Client: The target is a DUF7738 domain-containing protein from Tenacibaculum, with this sequence: MFNFFKKKKVKNLIIKCDTDVIFINKKPISFPTKYDTLINALGKPDRELTKSNNYIFWDNYGVFCGYTDKNNILSINVYQNKKDKSEYNTKKQFTGQLFLNDEEITNNEFGKIALGKIAIQRLGSESEIRFGFSVGVNSVY

My starting nanobody is: QVQLQESGGGLVQAGGSLRLSCAASGNDFSDDYVGWYRQAPGKEREFVAAIDSDGNAVYADSVKGRFTISRDNAKNTVYLQMNSLKPEDTAVYYCASDSHKYWGQGTQVTVSS

In silico complex, binder last:
Amino acid sequence: MFNFFKKKKVKNLIIKCDTDVIFINKKPISFPTKYDTLINALGKPDRELTKSNNYIFWDNYGVFCGYTDKNNILSINVYQNKKDKSEYNTKKQFTGQLFLNDEEITNNEFGKIALGKIAIQRLGSESEIRFGFSVGVNSVY
Amino acid sequence: QVQLQESGGGLVQAGGSLRLSCAASGNDFSDDYVGWYRQAPGKEREFVAAIDSDGNAVYADSVKGRFTISRDNAKNTVYLQMNSLKPEDTAVYYCASDSHKYWGQGTQVTVSS
């Protein structure tokens, strides 16, 4: 039997997705959300980029988001791409846990999972800078 | 292991108020979030409101401004104050916490016009 104790766990960050709400570190968040709400759930960002768009990075979690309006943030993203070194990638991969209805979402090839007002969406391919998952507003691309 | 008990439901006329309670027995859930959900006959269970350990709350759009969630950690209890009740609020209401995903019997709320 394979030894499940070899699983890599980051005990600091758990994201649980439910119908119309998510919980980040046991704090409820609905989307759209606000900058301050995300800071309350994730803590102070490790860095921000404010060029043509605004980006917030929690590099140690492998979590980031982009926004144009601090009061209307539509999603957060977890980064899983191991190949690119870009300022638009977090410095570490997401090593926490992302759950859907109490089942952990693994690195599978799914497109979009709708949960009502919220969706979980597989992002990108190996070549995209945001390869991972997006959790946020269930809207058309 | 936490056990959650819902109470406070009943029959009320439209425009009225009720306060639901979600009481924990056993282990303390003061570090957990607690959520309220509801299910009307023939419909899927839907999210109503949640409150974290610091008292920050999130509400479904359909209840925002009418319902208030609060907690009293000394009593291991979370409350849902429901004001301006409408017939469409009629449902069985359930509470759940991060550590307790068991759906009990709930508490029935019936709003008559």

How does it sit on the target?

Consultant: Every structure and binding change here is a computed prediction, with no measurement behind it. Numbering runs sequentially along each chain, without an antibody scheme.

The nanobody covers a nonpolar patch formed by the target's V21, F23 and P28. Its Y33, in CDR1, lies against target F23 and K26. In CDR2, A50 meets F23 and P28, and D52 and V58 also rest on P28. From the framework, F47 touches V21, while Y37 contacts and hydrogen-bonds to target D18. Around this patch, binder aspartates form salt bridges with target lysines: D32 with K26, D52 and D54 with K27, D61 with K117, and D98 with K16 and K26. This design is our first baseline.

Client: What happens with Y to R at position 33 and A to G at position 50?

Consultant: The candidate is predicted to bind far more weakly, so the baseline stays. Both original residues touch target F23, and no reliable placement emerges without them. Plausibly, arginine is repelled by target K26, while glycine removes a methyl group from the nonpolar patch.

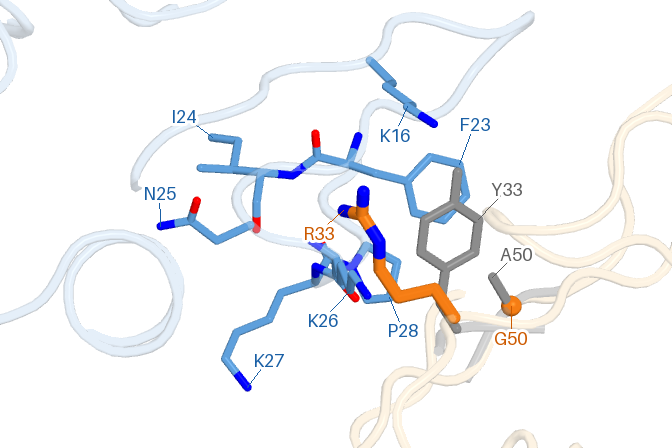
Y to R at position 33 and A to G at position 50, overlaid on the baseline pose near target F23, K26 and P28, with old side chains gray, new ones orange and target residues blue. Here and below, any dashes link polar atoms that lie close in one sampled model; only those that persist from model to model count as bonds in the text.

Client: And D to E at position 31 with S to G at position 99?

Consultant: This pair is predicted to boost binding, and it becomes the baseline. In CDR1, residue 31 only grazes target K26 before and after. In CDR3, S99 has no lasting contact, and G99 just brushes target K16. Such faint contacts don't explain the gain, and neither substitution can be credited alone.

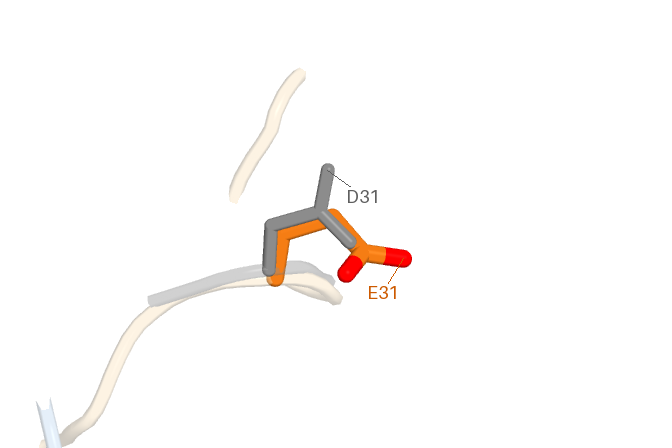
D to E at position 31, with no target residue near enough to draw.

Client: How about Y to L at position 33 and D to G at position 52?

Consultant: The predicted effect is strongly negative, and neither is kept. No dependable pose remains. Glycine cannot reproduce the salt bridge from binder D52 to target K27, and leucine may cover target F23 and K26 less well than tyrosine's flat ring.

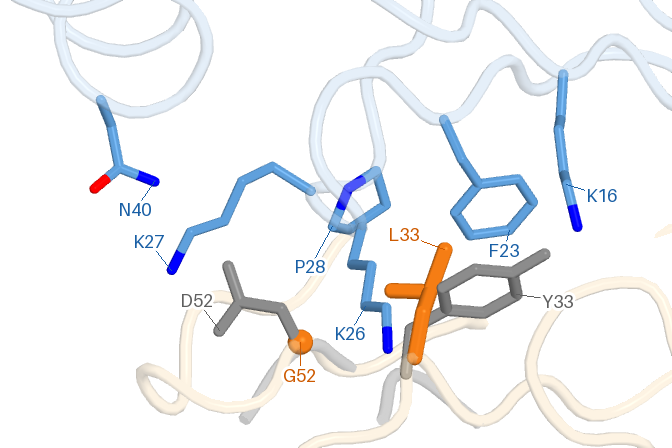
Y to L at position 33 and D to G at position 52, overlaid on the baseline pose near target F23, K26, K27 and P28.

Client: What about Y to P at position 33 with H to R at position 100?

Consultant: Predicted binding is essentially unchanged, so the baseline holds. Proline still contacts target F23 and K26, so an aromatic ring is not the only way to meet them. In CDR3, H100 has no stable partner, whereas R100 lies against target D18, forms a salt bridge with it and hydrogen-bonds to target N101. Binder D98 also gains a backbone hydrogen bond to target K16. These gains may offset a cost from proline, but the effects aren't separated.

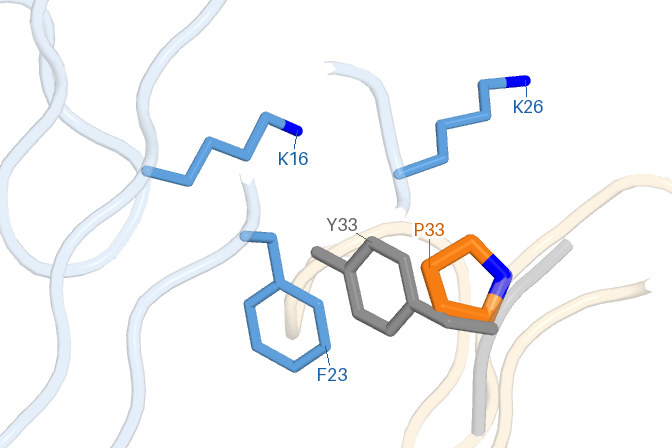
Y to P at position 33, beside target K16, F23 and K26.

Client: Suppose we take D to E at position 32 and Y to E at position 33?

Consultant: That is predicted to destabilize the complex greatly, and we keep the baseline. Binder D32 pairs with target K26 and Y33 rests on F23 and K26, but the candidate has no credible pose. Although acids can suit a lysine, a carboxylate probably makes a poor cover for a phenylalanine ring.

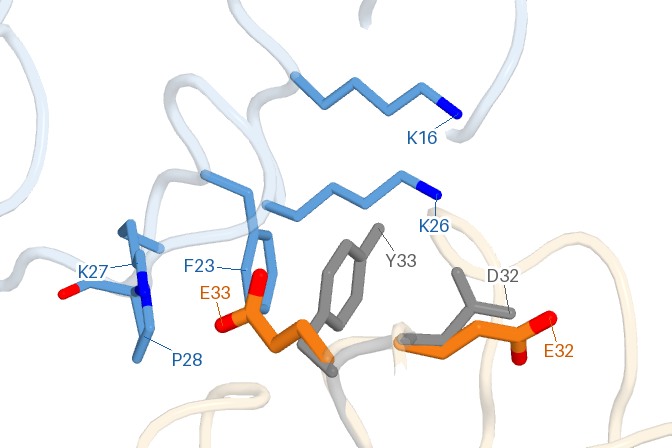
D to E at position 32 and Y to E at position 33, overlaid on the baseline pose near target F23 and K26.

Client: What do V to L at position 58 and K to H at position 101 do?

Consultant: They are predicted to diminish binding sharply and are dropped. In this baseline, V58 touches target P28 and S30, and K101 in CDR3 forms a salt bridge with target D18. The new contacts are uncertain, but mostly neutral histidine would weaken that pairing, and leucine may be too long.

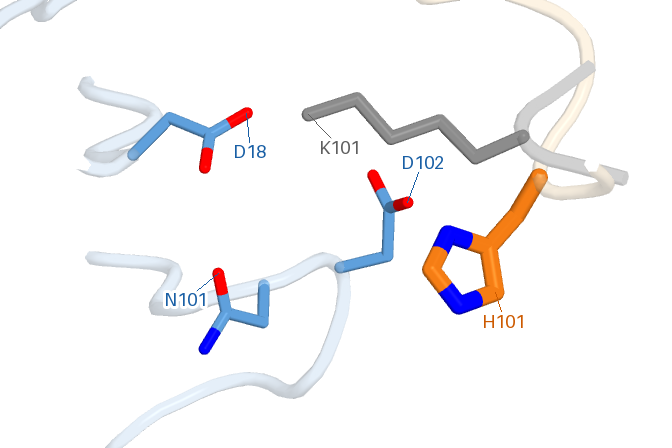
K to H at position 101, overlaid on the baseline pose near target D18, N101 and D102.

Client: And Y to L at position 33 with D to S at position 52?

Consultant: This candidate is predicted to bind much worse, leaving the baseline in place. It finds no settled orientation. Serine can hydrogen-bond but lacks aspartate's charge for target K27, and leucine may again fit target F23 and K26 poorly.

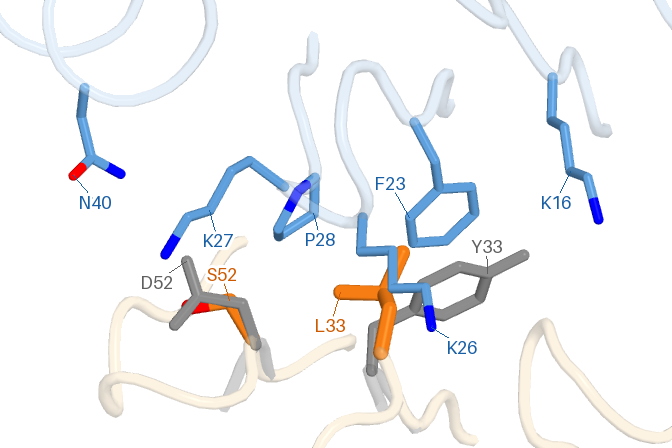
Y to L at position 33 and D to S at position 52, overlaid on the baseline pose near target F23, K26 and K27.

Client: How does A to V at position 50 fare with H to R at position 100?

Consultant: The candidate is predicted to bind more tightly and becomes the baseline, retaining E31 and G99. Like alanine, V50 meets target F23 and P28, and its extra carbons may fill the space better. R100 adds packing and a salt bridge at target D18, where histidine has no steady contact. Elsewhere, binder V58 now reaches target V21 and D61 settles against target K117, while D52 loses its packing against target K27 but keeps the salt bridge. Either substitution, or both, could supply the gain.

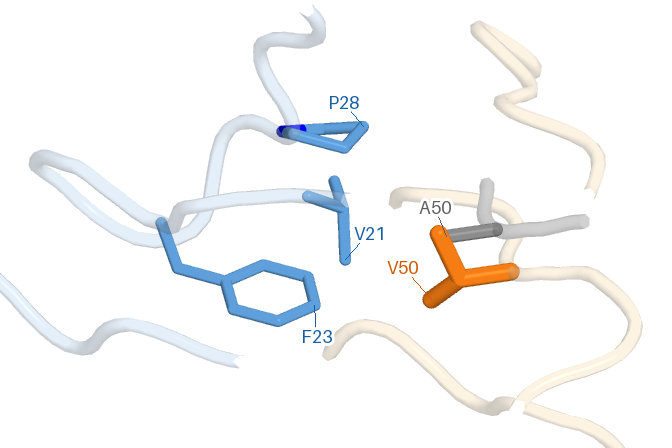
A to V at position 50, beside target V21, F23 and P28.

Client: What about Y to Q at position 33 and V to Y at position 58?

Consultant: The predicted effect is heavily negative, so both are set aside. The nanobody cannot be placed reliably. Polar glutamine may cover target F23 poorly, and tyrosine may crowd the spot where valine meets target V21 and P28.

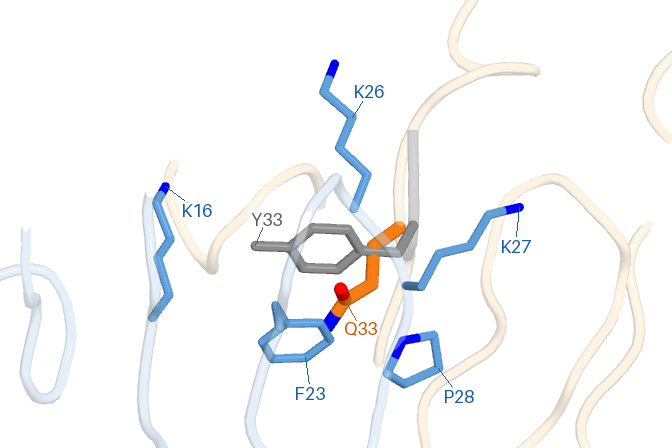
Y to Q at position 33, overlaid on the baseline pose near target F23 and K26.

Client: And V to P at position 50 with K to L at position 101?

Consultant: They are predicted to destabilize the complex severely, and the baseline stands. V50 sits on target F23 and P28, and K101 now makes a backbone hydrogen bond to target D102. The candidate has no trustworthy pose. Proline might distort the binder strand at position 50, while leucine removes a positive charge near acidic target residues.

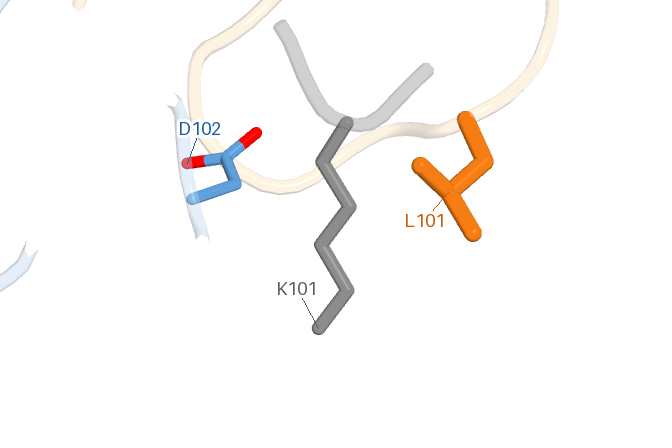
K to L at position 101, overlaid on the baseline pose near target D102.

Client: What follows from D to Q at position 52 and D to E at position 98?

Consultant: That candidate is predicted to bind far more weakly and isn't adopted. The original aspartates pair with target K27 and K16, respectively, and their replacements have no dependable contacts to inspect. Glutamine loses the charge, while glutamate keeps it but may carry it too far out.

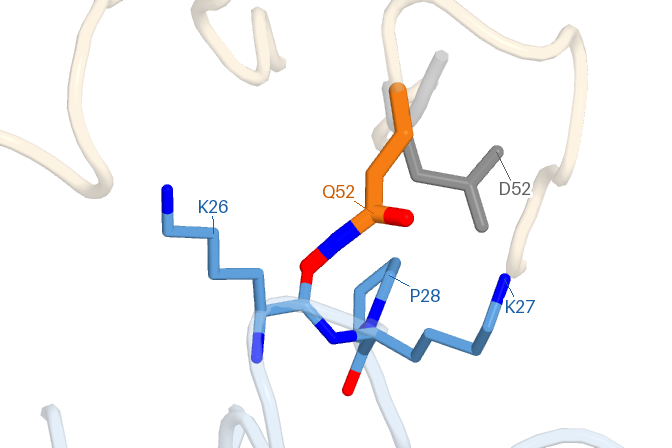
D to Q at position 52, beside target K26, K27 and P28.

Client: How about G to S at position 99 and K to E at position 101?

Consultant: These are predicted to diminish binding greatly, so G99 and K101 stay. Residue 99 has no persistent contact either way, but E101 loses the backbone hydrogen bond to target D102. Binder D98 switches its salt bridge from target K16 to K26, and F47 loses contact with target D20. Repulsion between the new glutamate and target D102 may shift CDR3, though serine could contribute.

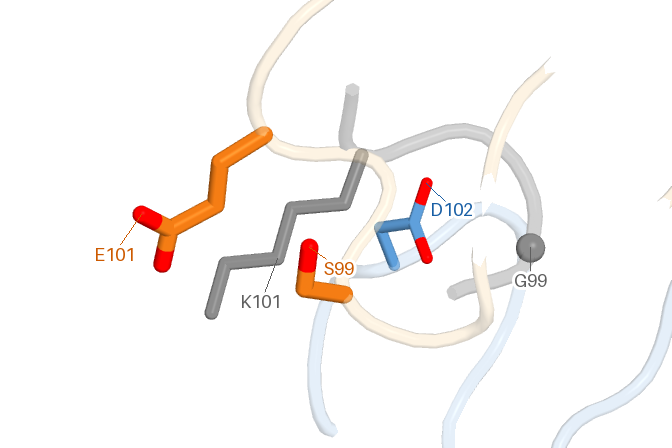
G to S at position 99 and K to E at position 101, with target D102.

Client: Suppose it's Y to V at position 33 and D to L at position 52?

Consultant: The nanobody is predicted to bind far worse, and the baseline is unchanged. No convincing arrangement emerges. Valine may be too short to span target F23 and K26, and leucine, though shaped somewhat like aspartate, cannot form a salt bridge with target K27.

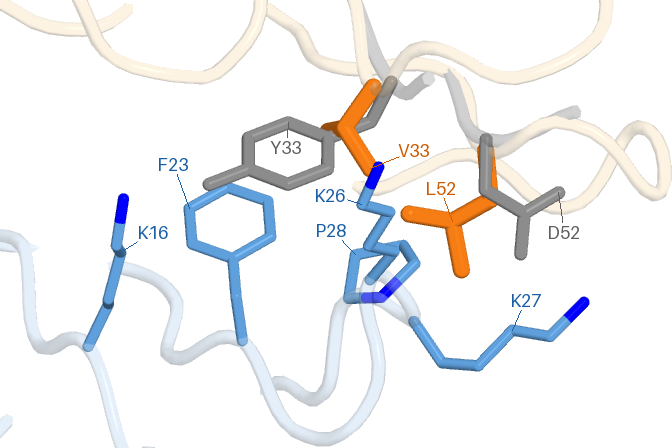
Y to V at position 33 and D to L at position 52, overlaid on the baseline pose near target F23, K26 and K27.

Client: And D to S at position 52 with V to S at position 58?

Consultant: The predicted effect is negative and large, so neither carries forward. Both original residues rest on target P28, and the candidate's placement is unresolved. Two small polar side chains probably sacrifice both the pairing with target K27 and the nonpolar cover over V21 and P28.

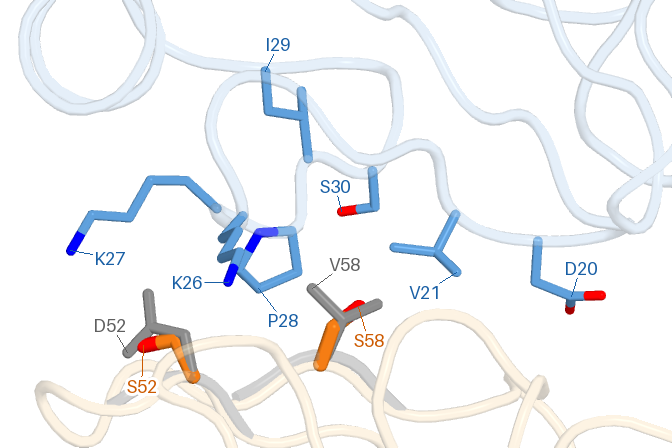
D to S at position 52 and V to S at position 58, overlaid on the baseline pose near target V21, K27 and P28.

Client: What do Y to W at position 33 and R to Y at position 100 give?

Consultant: They are predicted to destabilize the complex markedly, so we stay with the baseline. There is no firm pose to read. Tyrosine cannot replace arginine's salt bridge to target D18, and tryptophan may be too bulky against target F23 and K26.

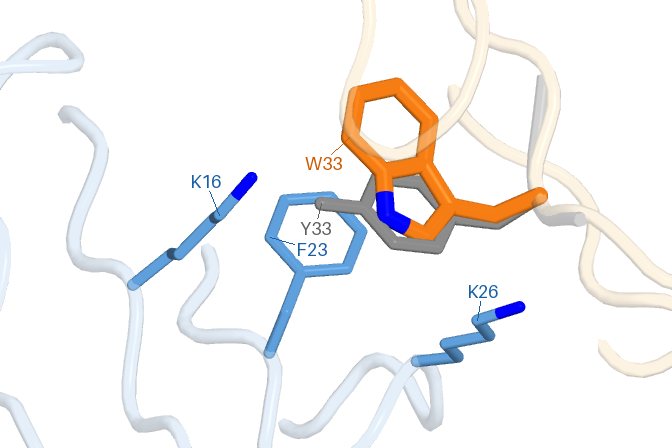
Y to W at position 33, beside target K16, F23 and K26.

Client: How about D to W at position 52 with V to T at position 58?

Consultant: This candidate is predicted to bind much more weakly and is discarded. Its binding geometry is unclear. Tryptophan puts uncharged bulk where aspartate pairs with target K27, and threonine keeps valine's shape but adds a hydroxyl that may not suit target V21 and P28.

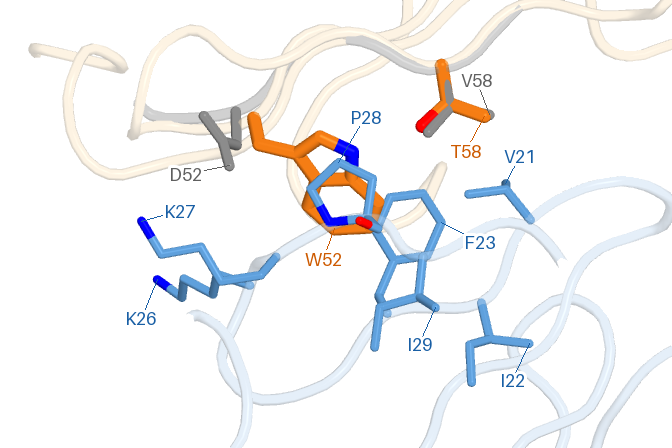
D to W at position 52 and V to T at position 58, overlaid on the baseline pose near target V21, K27 and P28.

Client: And V to F at position 50 with D to Q at position 54?

Consultant: Together they are predicted to diminish binding steeply, and the baseline remains. No reliable complex forms in the prediction. Phenylalanine may overfill valine's space against target F23 and P28, while glutamine removes one of the charges paired with target K27.

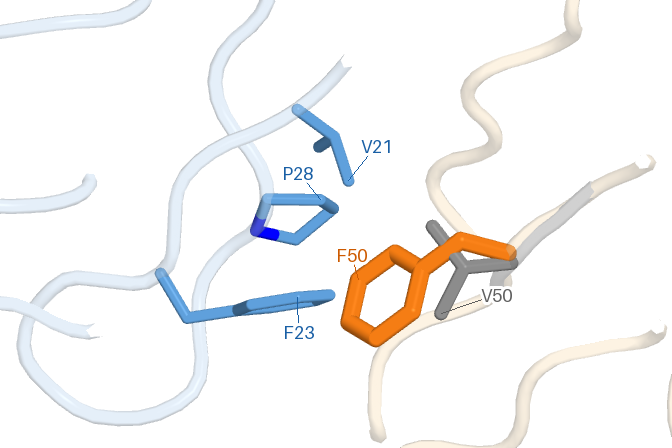
V to F at position 50, overlaid on the baseline pose near target V21, F23 and P28.

Client: What about V to L at position 58 and K to H at position 101 on the present baseline?

Consultant: The candidate is again predicted to bind far worse and isn't kept. Here V58 touches target V21 and P28, and K101 has its backbone hydrogen bond to target D102. With no secure pose, the cause stays open, but leucine's shape or the lost positive charge could account for both occasions.

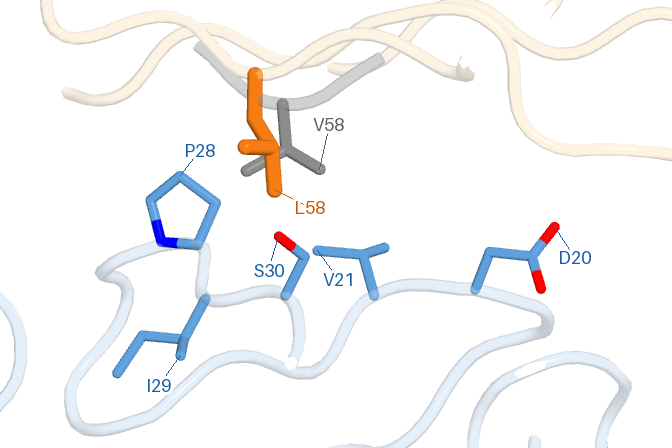
V to L at position 58, beside target V21, P28 and S30.

Client: Which design comes out best overall?

Consultant: The one combining D to E at position 31, A to V at position 50, S to G at position 99 and H to R at position 100. It is predicted to bind far more tightly than the start, with moderate confidence in the modelled interface. Its sequence is: QVQLQESGGGLVQAGGSLRLSCAASGNDFSEDYVGWYRQAPGKEREFVAVIDSDGNAVYADSVKGRFTISRDNAKNTVYLQMNSLKPEDTAVYYCASDGRKYWGQGTQVTVSS

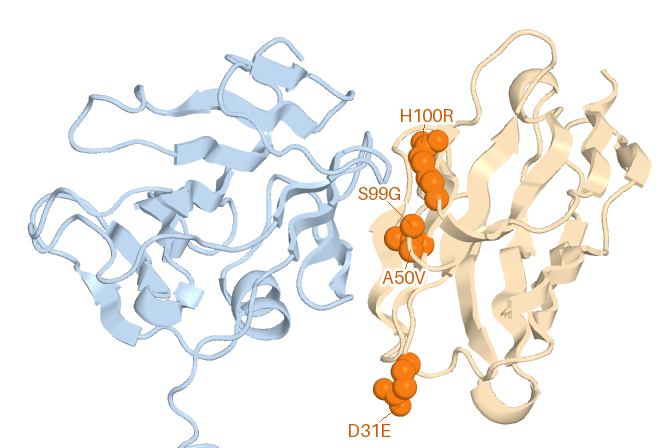
The whole final complex, with the target pale blue, the binder pale orange and side chains that differ from the start as orange spheres.

Client: So what does this target want from a binder?

Consultant: The predictions favor a closely fitted nonpolar center surrounded by complementary charges. Over target V21, F23 and P28, that means binder Y33, F47 and compact valines at 50 and 58. Proline is the only replacement tolerated at 33, in a candidate that also gains R100.

Around the center, they favor aspartates at 52 and 54 for target K27, at 61 for K117 and at 98 for K16. Target D18 suits the binder's Y37 and R100, and target D102 makes a backbone hydrogen bond with binder K101. E31 and G99 accompany a predicted gain without a clear contact role.

They disfavor removing the acid at 52, losing the positive charge at 100 or 101, placing glycine, proline or a large ring at 50, and making 58 bulkier or more polar. Because the substitutions all come in pairs, each of these preferences is an inference.